A lysine on a loop of the target stands out at this site: in the starting model, acidic antibody side chains pair with its charge while an aromatic ring lies against it. The target is the bromodomain of transcription initiation factor TFIID subunit 1 from Caenorhabditis elegans, and the binder is an antibody Fv. All structures and outcomes here are model predictions, so experiments might show something different.

Target sequence: YLLGEIVQKMKNIPKSALFHTRVDPKKIPAYYLKISDPMDLSIMEQKSKSQEYKSIDEFLKDAEKIYTNSVVFNGAESVYSLKAKEMFEMAEMLVKDQ

Starting design: VH: QVQLQESGAGLVKPSETLSLTCGVAGGSISNYYWSWIRQPPGKGLEWIGEILTTGFTNYNPSLKSRVTISVDTSKSQFSLKLSSVTAADTAVYYCARSRPFFGFTRSFAYWGQGTLVTVSS VL: DIQMTQSPSILSASVGDRVTITCRASQSDFLFLAWYQQKPGKAPTLVIYDDHNLGSGVPSRFSGTESGTEFTLTISSLQPDDFATYYCQQQGGDSVTFGQGTKLEIK

This is the structural model for those sequences.
Amino acid sequence: YLLGEIVQKMKNIPKSALFHTRVDPKKIPAYYLKISDPMDLSIMEQKSKSQEYKSIDEFLKDAEKIYTNSVVFNGAESVYSLKAKEMFEMAEMLVKDQ
Amino acid sequence: QVQLQESGAGLVKPSETLSLTCGVAGGSISNYYWSWIRQPPGKGLEWIGEILTTGFTNYNPSLKSRVTISVDTSKSQFSLKLSSVTAADTAVYYCARSRPFFGFTRSFAYWGQGTLVTVSS
Amino acid sequence: DIQMTQSPSILSASVGDRVTITCRASQSDFLFLAWYQQKPGKAPTLVIYDDHNLGSGVPSRFSGTESGTEFTLTISSLQPDDFATYYCQQQGGDSVTFGQGTKLEIK
């Protein structure tokens, strides 16, 4: 419930849409050669709705994984990694406010 | 380091098929989008479409009924066929490689020199 | 399709001038822009990608910025080598679209 609201706020960050759904293996097949544990906001939303998160730490680990996967695939200074970092920092901030 | 070179007939008759090949040297053909982009004389750039070595293609909607892009990995080549051409298809045709990307963005750092194709009876 | 409208169509300027070229997108959603320079008889060369990153070997007098649907290419102090036609290109749509071009010519 609360975690699902945080996911919605992360989706509302401008230019975050490429993190909303899984990386399409038809369009970017090389992604799955480099990234062994993919994560995206649709998975986090599903896990929030299904109450699969046993702790806030598990939720934040998934949010961080979106960022660290982008660093591995795109590089730390890529505009994609900077956006993923912004999303992760928002998740950290919103969890503290609760 | 990577080099792209267009080749093919420079003159095509109306209603026939325009056919071009892009040779790729000095780099891997895998894990990149390979595009065709054209420019009518004195006019702007128009993207025609793209291919991955997996066979995945994506075409400009305004041209897609007439476009086929293919790849031959053994020859490090990709090709363009544009059917049913008219004078409006007269242009300089470029092949280009997009930078490796995450999430659908394309920028073209490597271009061929371009080849003029004239459609004339 | 996202349409890209460039302005001005022709820009006259002198060496040393600060110049700006604007590209406006028809939609304000998820979009990144590239800028290209093209000299007569040559293929385009990448100047800016991902809104503001310099292409390889591009001098720092070139910069890109964005605000909503408006994107700008700025040359802070125009050099003789910079007279060319400039195109913007949206990077992130289902298809690729270019602006119609801006010819930057000597005053």
């Amino acid at each position: 419930y609360l975690l699902g609201e945080i996911v919605q706020k992360m989706k509302n960050i401008p230019k975050s849409a490429l993190f909303h759904t899984r990386v399409d293996p038809k369009k970017i097949p090389a992604y799955y050669l480099k990234i062994s544990d993919p994560m995206d906001l649709s998975i986090m939303e599903q896990k929030s709705k299904s109450q699969e998160y046993k702790s806030i730490d598990e939720f934040l680990k998934d949010a961080e994984k979106i960022y660290t996967n982008s660093v591995v695939f795109n590089g730390a200074e890529s505009v994609y990694s900077l956006k993923a970092k912004e999303m992760f920092e928002m998740a950290e901030m919103l969890v503290k406010d609760q | 380091q990577v080099q792209l070179q267009e080749s093919g007939a420079g003159l095509v008759k109306p209603s026939e098929t325009l056919s071009l090949t892009c040779g790729v040297a000095g780099g891997s053909i895998s894990n990149y989008y390979w595009s065709w982009i054209r420019q009518p004389p004195g006019k702007g750039l128009e993207w025609i479409g793209e291919i991955l070595t997996t066979g995945f293609t994506n075409y400009n909607p305004s041209l897609k009924s007439r476009v086929t892009i293919s790849v031959d990995t053994s020859k490090s080549q990709f090709s363009l066929k544009l059917s049913s051409v008219t004078a409006a298809d007269t242009a300089v045709y470029y092949c280009a490689r997009s930078r490796p990307f995450f999430g659908f963005t394309r920028s073209f750092a490597y271009w061929g020199q371009g080849t003029l194709v004239t459609v004339s009876s | 399709d996202i349409q890209m409208t460039q302005s001005p169509s022709i820009l006259s300027a002198s060496v040393g001038d600060r110049v700006t070229i604007t590209c406006r997108a028809s939609q304000s959603d998820f979009l990144f822009l590239a800028w290209y320079q093209q000299k007569p008889g040559k293929a385009p060369t990448l100047v800016i990608y991902d809104d503001h990153n310099l292409g390889s070997g591009v001098p720092s007098r070139f910069s890109g910025t964005e605000s909503g649907t408006e994107f700008t290419l700025t040359i802070s102090s125009l050099q003789p080598d910079d007279f060319a036609t400039y195109y913007c290109q949206q990077q992130g749509g289902d298809s690729v679209t270019f602006g119609q071009g801006t010819k930057l010519e000597i005053k």

That lysine is target Lys15. Antibody residues are marked VH or VL and numbered sequentially along each chain. The starting design serves as the current lead until a mutant improves on it.

## VH position 104

Problem: Would the VH Phe104→Ile mutant be expected to bind less well than the current lead?

Solution: Yes, weaker binding is predicted. This CDR-H3 phenylalanine has no stable target contact, and the mutant cannot be placed reliably, so contacts leave the loss unexplained.

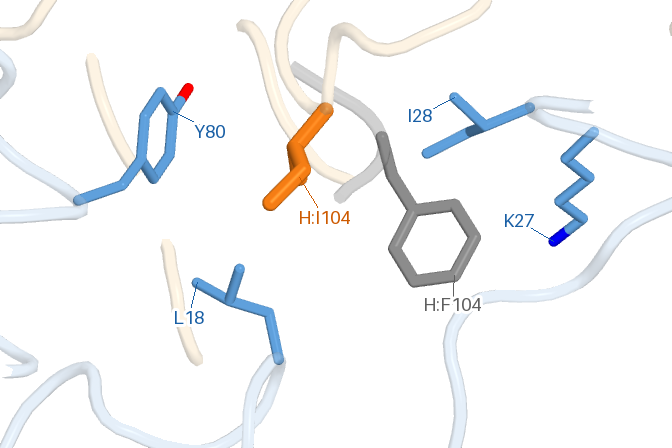
VH Phe104→Ile, overlaid on the earlier pose, with the old side chain gray, the new orange, and target Leu18, Lys27, Ile28 and Tyr80 blue. Throughout, dashed lines are the polar contacts of just the one model drawn; the text follows the consensus of the predictions, so the two can differ.

## VL position 50

Problem: Gain, loss or no change from VL Asp50→Lys?

Solution: A large predicted loss. The CDR-L2 aspartate rests against target Val79, while the mutant's placement is uncertain. Reversing the charge may disturb the acidic patch that receives target Lys15.

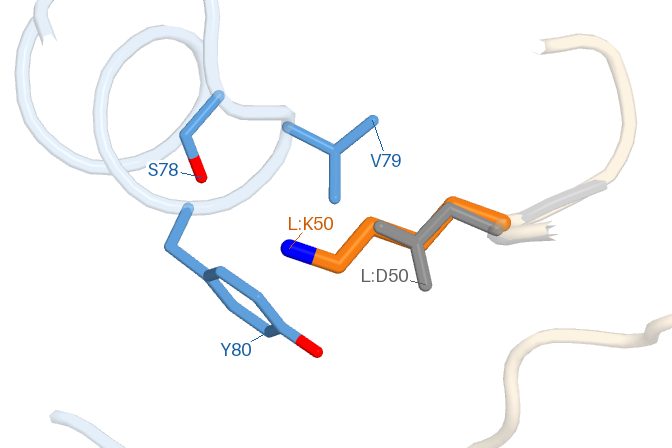
VL Asp50→Lys, overlaid on the earlier pose, with target Ser78, Val79 and Tyr80.

## VH position 54

Problem: What consequence does VH Thr54→Leu have for binding?

Solution: Predicted binding becomes weaker. The CDR-H2 threonine only grazes target Pro29. A larger side chain may fit poorly here, though the mutant yields no dependable structure to check.

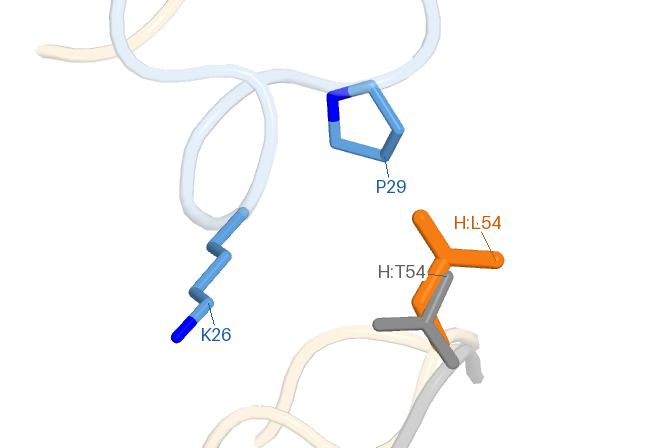
VH Thr54→Leu, overlaid on the earlier pose, with target Lys26 and Pro29.

## VL position 30

Problem: Before VL Phe30→Glu goes on the order sheet, does it hurt binding?

Solution: No, it is predicted to help, and this mutant becomes the current lead. The CDR-L1 phenylalanine lies against target Ala17 and Leu18. Glutamate instead contacts target Lys15 and Ala17 and hydrogen-bonds to their backbone, suggesting that this edge suits a polar partner.

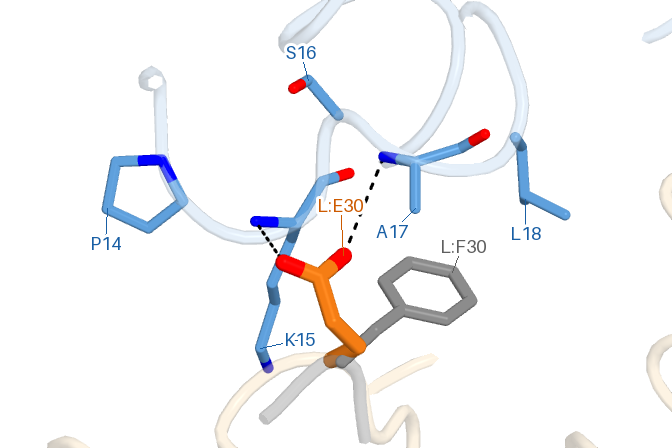
VL Phe30→Glu beside target Pro14 through Leu18.

## VH 52 and 102, VL 32

Problem: Is VH Leu52→Asn/VH Phe102→Arg/VL Phe32→Pro expected to give weaker binding?

Solution: Yes, far weaker binding is predicted. In the current lead, VH Leu52 meets target Pro29, VH Phe102 meets target Phe73, and VL Phe32 covers target Lys15, Val79 and Tyr80. The mutant has no reliable pose. Lost hydrophobic packing is plausible, but no single substitution can be blamed.

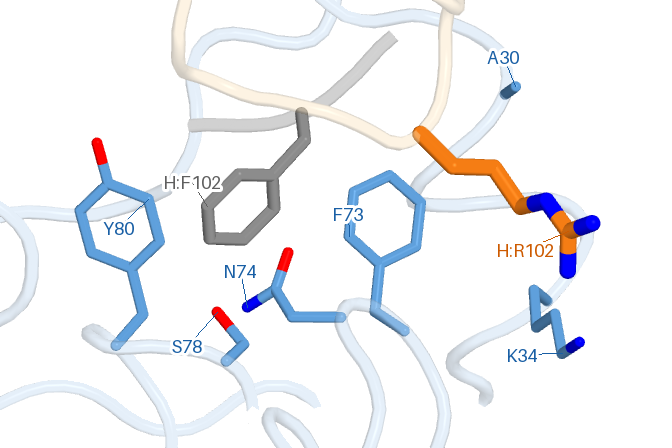
VH Phe102→Arg with target Ala30, Lys34, Phe73, Asn74 and Tyr80.

## VH 103, VL 30 and 50

Problem: Gain, loss or no change from VH Gly103→Tyr/VL Glu30→Gln/VL Asp50→Glu?

Solution: A predicted loss. VH Tyr103 brushes only target Ile28, whereas glycine also skims Leu18 and Phe73. Yet VL Gln30 adds a hydrogen bond to the target Ser16 backbone, VL Glu50 keeps target Val79, and VL Asp29 gains target Pro14. These contacts do not readily explain the decline.

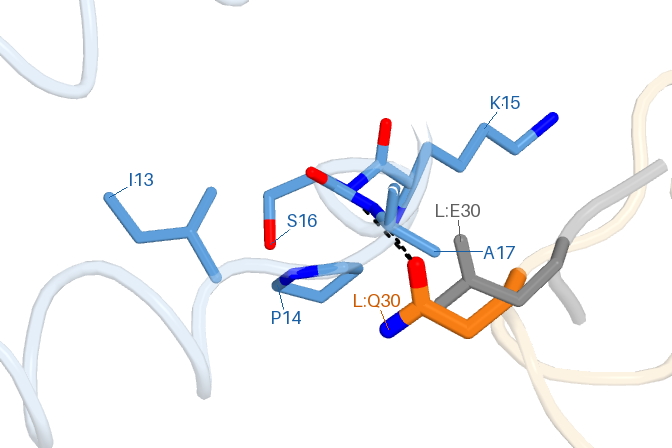
VL Glu30→Gln beside target Ile13 through Ala17.

## VH position 33

Problem: What does VH Tyr33→Gly do to binding?

Solution: Modelled binding weakens. The CDR-H1 tyrosine hydrogen-bonds to the backbone of target Lys27, which glycine cannot reach. VL Glu30 also loses its bond to target Ala17, and new packing between VH Thr54 and target Pro29 apparently fails to compensate.

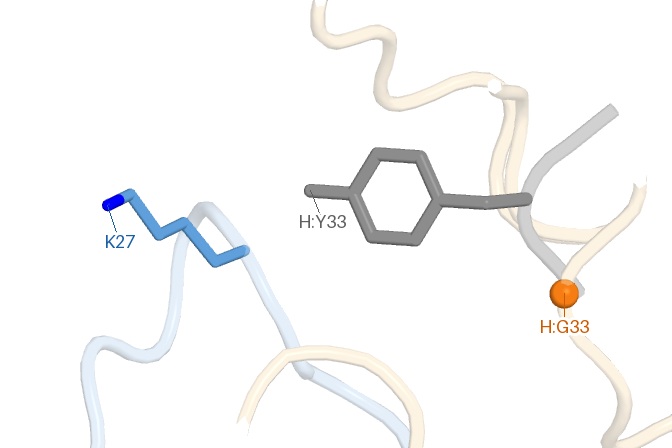
VH Tyr33→Gly with target Lys27.

## VL position 31

Problem: Before ordering VL Leu31→Tyr, should we expect it to hurt binding?

Solution: No, it is expected to help, and it joins the current lead. The leucine's backbone hydrogen bond to target Lys15 gives way to a glancing contact, and VL Glu30 stops packing against that lysine. The contacts do not account for the gain.

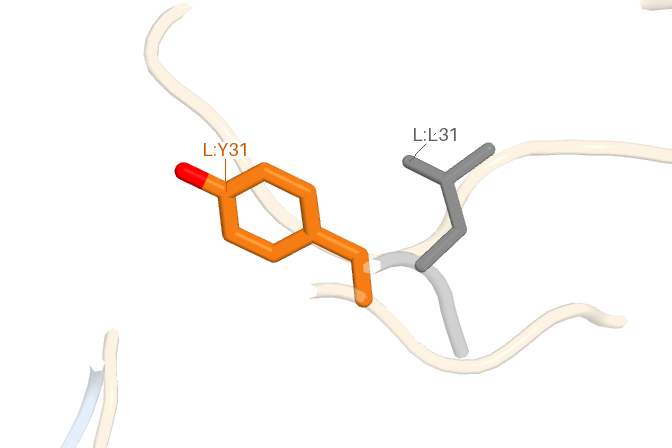
VL Leu31→Tyr, with no target residue near enough to draw.

## VL position 53

Problem: Would the VL Asn53→Thr mutant be expected to bind less well than the current lead?

Solution: No, comparable binding is predicted, and the current lead stays. The asparagine's faint contact with target Val79 disappears, so it probably contributes little.

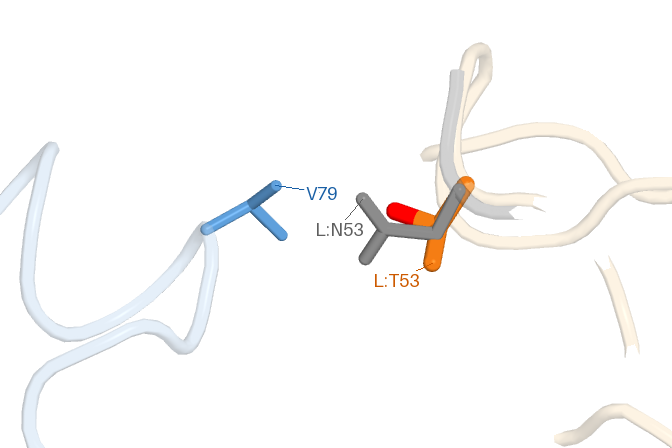
VL Asn53→Thr with target Val79.

## VL position 32

Problem: Gain, loss or no change from VL Phe32→Gln?

Solution: A large computed loss. Glutamine keeps target Val79 and Tyr80 but releases Lys15. VH Thr105 also loses its packing against target Tyr80, although VL Glu30 regains target Lys15. A broad, nonpolar ring probably spans this patch better than a flexible amide.

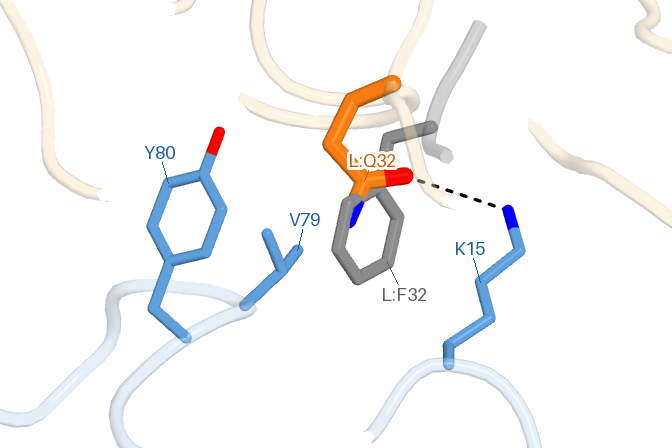
VL Phe32→Gln with target Lys15, Val79 and Tyr80.

## VH position 102

Problem: What consequence does VH Phe102→Lys have for binding?

Solution: Binding is predicted to weaken. The ring now sits among target Leu18, Phe19, Val23, Tyr31 and Phe73, and lysine retains only Val23. A charge likely suits this hydrophobic pocket poorly, even though VL Tyr31 gains a backbone hydrogen bond to target Lys15.

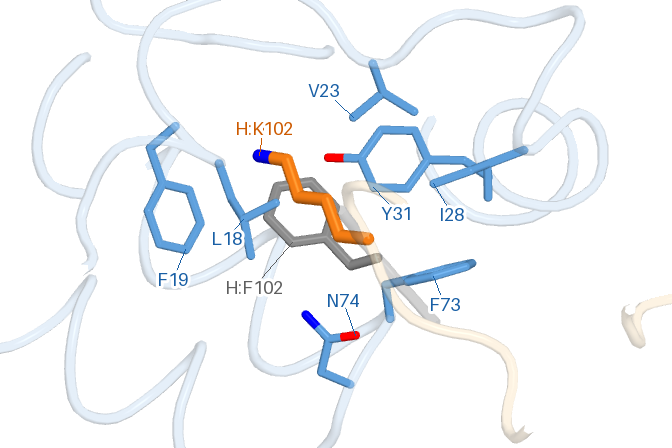
VH Phe102→Lys with target Leu18, Phe19, Val23, Tyr31 and Phe73.

## VH 104, VL 32 and 51

Problem: Before VH Phe104→Ile/VL Phe32→Leu/VL Asp51→Asn is ordered, does it hurt binding?

Solution: Yes, predicted binding suffers badly. The substitutions remove the VH ring touching target Lys27, the VL ring over target Lys15, Val79 and Tyr80, and a charge that forms a salt bridge with Lys15. No trustworthy pose emerges, and their separate costs are unknown.

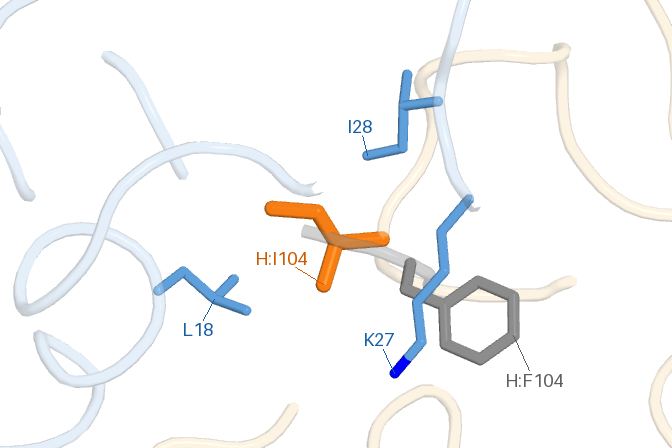
VH Phe104→Ile, overlaid on the earlier pose, with target Leu18, Lys27 and Ile28.

## VH position 105

Problem: Is VH Thr105→Ala expected to give weaker binding?

Solution: No, similar binding is predicted, and the current lead stays. Alanine still touches target Tyr80 but lacks threonine's hydrogen bond to it, while VH Phe102 loses target Leu18, Phe19 and Val23. Those interactions seem dispensable here.

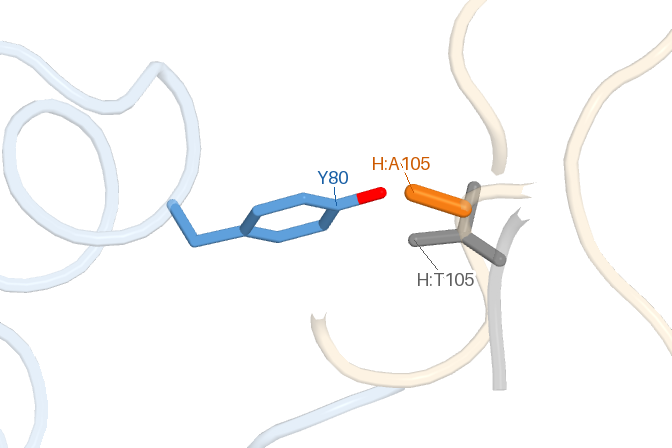
VH Thr105→Ala with target Tyr80.

## VH position 54 revisited

Problem: Gain, loss or no change from VH Thr54→His?

Solution: A modelled loss. Histidine hydrogen-bonds to the target Lys26 backbone and presses on Pro29, which threonine only grazes, but VH Leu52 loses that proline. Bulk here may displace a useful neighbour, which would also fit the earlier leucine result.

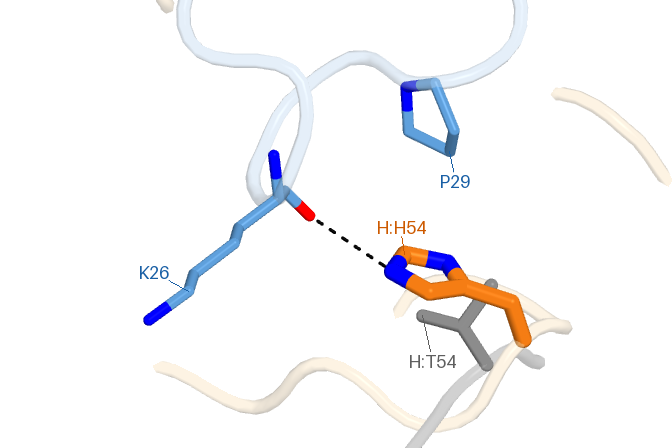
VH Thr54→His with target Lys26 and Pro29.

## VH 58 and 109, VL 53

Problem: How does VH Asn58→Asp/VH Ala109→Gly/VL Asn53→Thr affect binding?

Solution: Predicted binding becomes stronger, and all three substitutions enter the current lead. VH Asp58 comes just within reach of target Lys27, perhaps drawn by its charge, while VH Gly109 and VL Thr53 make no lasting contact. The pose shifts: VH Phe101 gains target Pro29, Ala30 and Leu33, and VH Phe102 leaves target Leu18, Phe19 and Val23. The VL substitution is neutral alone, but neither VH substitution is isolated, so the credit belongs to the combination.

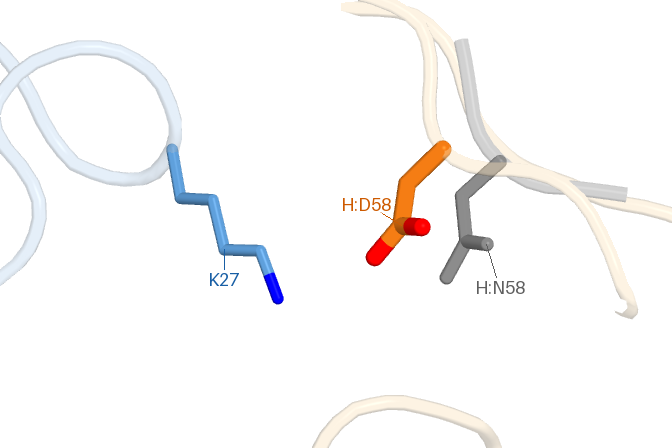
VH Asn58→Asp with target Lys27.

## VH position 103

Problem: Before VH Gly103→Leu goes on the order sheet, does it hurt binding?

Solution: Yes, computed binding suffers greatly. A light touch on target Phe73 becomes one on Ile28. VH Phe101 loses target Leu33, and VH Phe102 trades target Ala30 and Lys34 for Phe73. Despite gains elsewhere, leucine may prevent a loop shape that glycine allows.

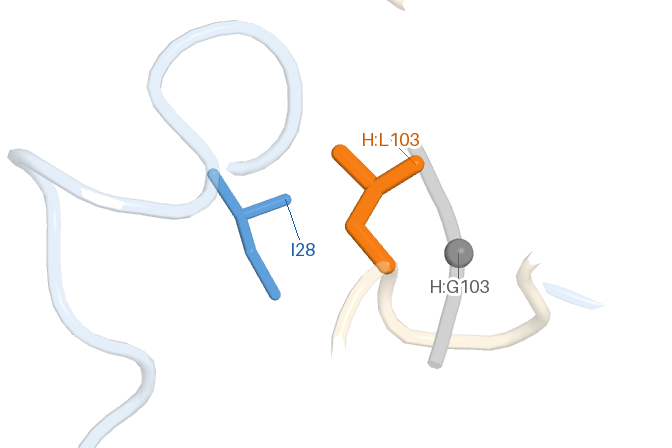
VH Gly103→Leu with target Ile28, the old binder overlaid on the new pose.

## VH 56, 101 and 103

Problem: Would the VH Phe56→Asp/VH Phe101→Ile/VH Gly103→Leu mutant be expected to bind less well?

Solution: Yes, much weaker binding is predicted. VH Asp56 scarcely reaches target Lys26 and Lys27, where phenylalanine packs. In a shifted pose, VH Ile101 gives up target Pro29, Ala30 and Leu33, while VH Leu103 meets target Leu18. The lost aromatic packing probably outweighs the new contacts.

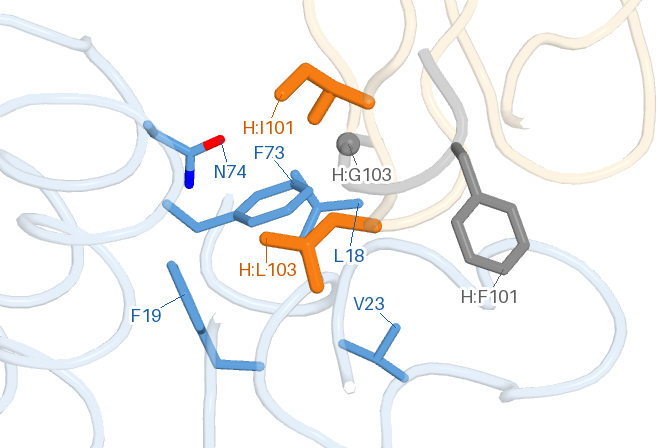
VH Phe101→Ile/VH Gly103→Leu with target Leu18, Phe19, Val23, Phe73 and Asn74, the old binder overlaid on the new pose.

## VH 56, 102 and 104

Problem: Gain, loss or no change from VH Phe56→Asp/VH Phe102→Lys/VH Phe104→Pro?

Solution: A large predicted loss. In the current lead, VH Phe104 fills the pocket of target Leu18, Val23, Ile28, Tyr31, Phe73, Asn74 and Tyr80, and proline keeps only Leu18 and Ile28. VH Lys102 leaves target Ala30, Leu33 and Lys34, and VH Asp56 merely skims target Lys26 and Lys27. Any of the missing rings could contribute.

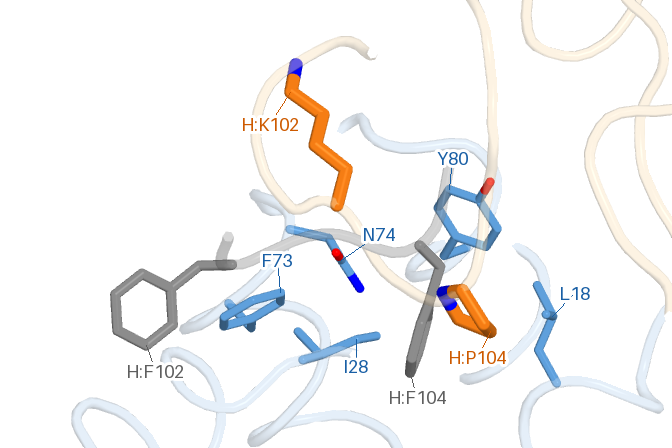
VH Phe104→Pro/VH Phe102→Lys with target Leu18, Ile28, Phe73, Asn74 and Tyr80, the old binder overlaid on the new pose.

## What the predictions favor

The best design carries VH Asn58→Asp/VH Ala109→Gly/VL Phe30→Glu/VL Leu31→Tyr/VL Asn53→Thr. It is predicted to bind far better than the start, with moderate confidence in its modelled interface.

Final design: VH: QVQLQESGAGLVKPSETLSLTCGVAGGSISNYYWSWIRQPPGKGLEWIGEILTTGFTDYNPSLKSRVTISVDTSKSQFSLKLSSVTAADTAVYYCARSRPFFGFTRSFGYWGQGTLVTVSS VL: DIQMTQSPSILSASVGDRVTITCRASQSDEYFLAWYQQKPGKAPTLVIYDDHTLGSGVPSRFSGTESGTEFTLTISSLQPDDFATYYCQQQGGDSVTFGQGTKLEIK

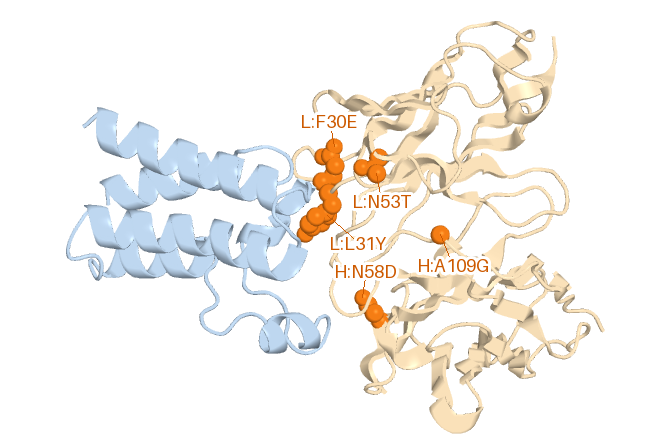
The final complex, with the target pale blue, the binder pale orange and side chains that differ from the start as orange spheres.

The predictions favor an aromatic CDR-H3, with VH Phe104 in the hydrophobic pocket, VH Phe101 and Phe102 along the target helix from Pro29 to Lys34, and glycine at VH 103. Nearby, VH Tyr33 bonds to the target Lys27 backbone, VH Leu52 covers target Pro29, and VH Phe56 lies against target Lys26 and Lys27.

Around target Lys15, they favor rings and acids together: VL Phe32 for packing, VL Asp51 for the salt bridge, VL Asp50 by target Val79, and VL Tyr31 on target Ala17 and Leu18. VL Glu30 helps when introduced, although its contacts do not persist in the final pose.

They disfavor stripping the interface rings from VL 32 or VH 33, placing lysine at VL 50 or VH 102, and adding bulk at VH 54 or VH 103.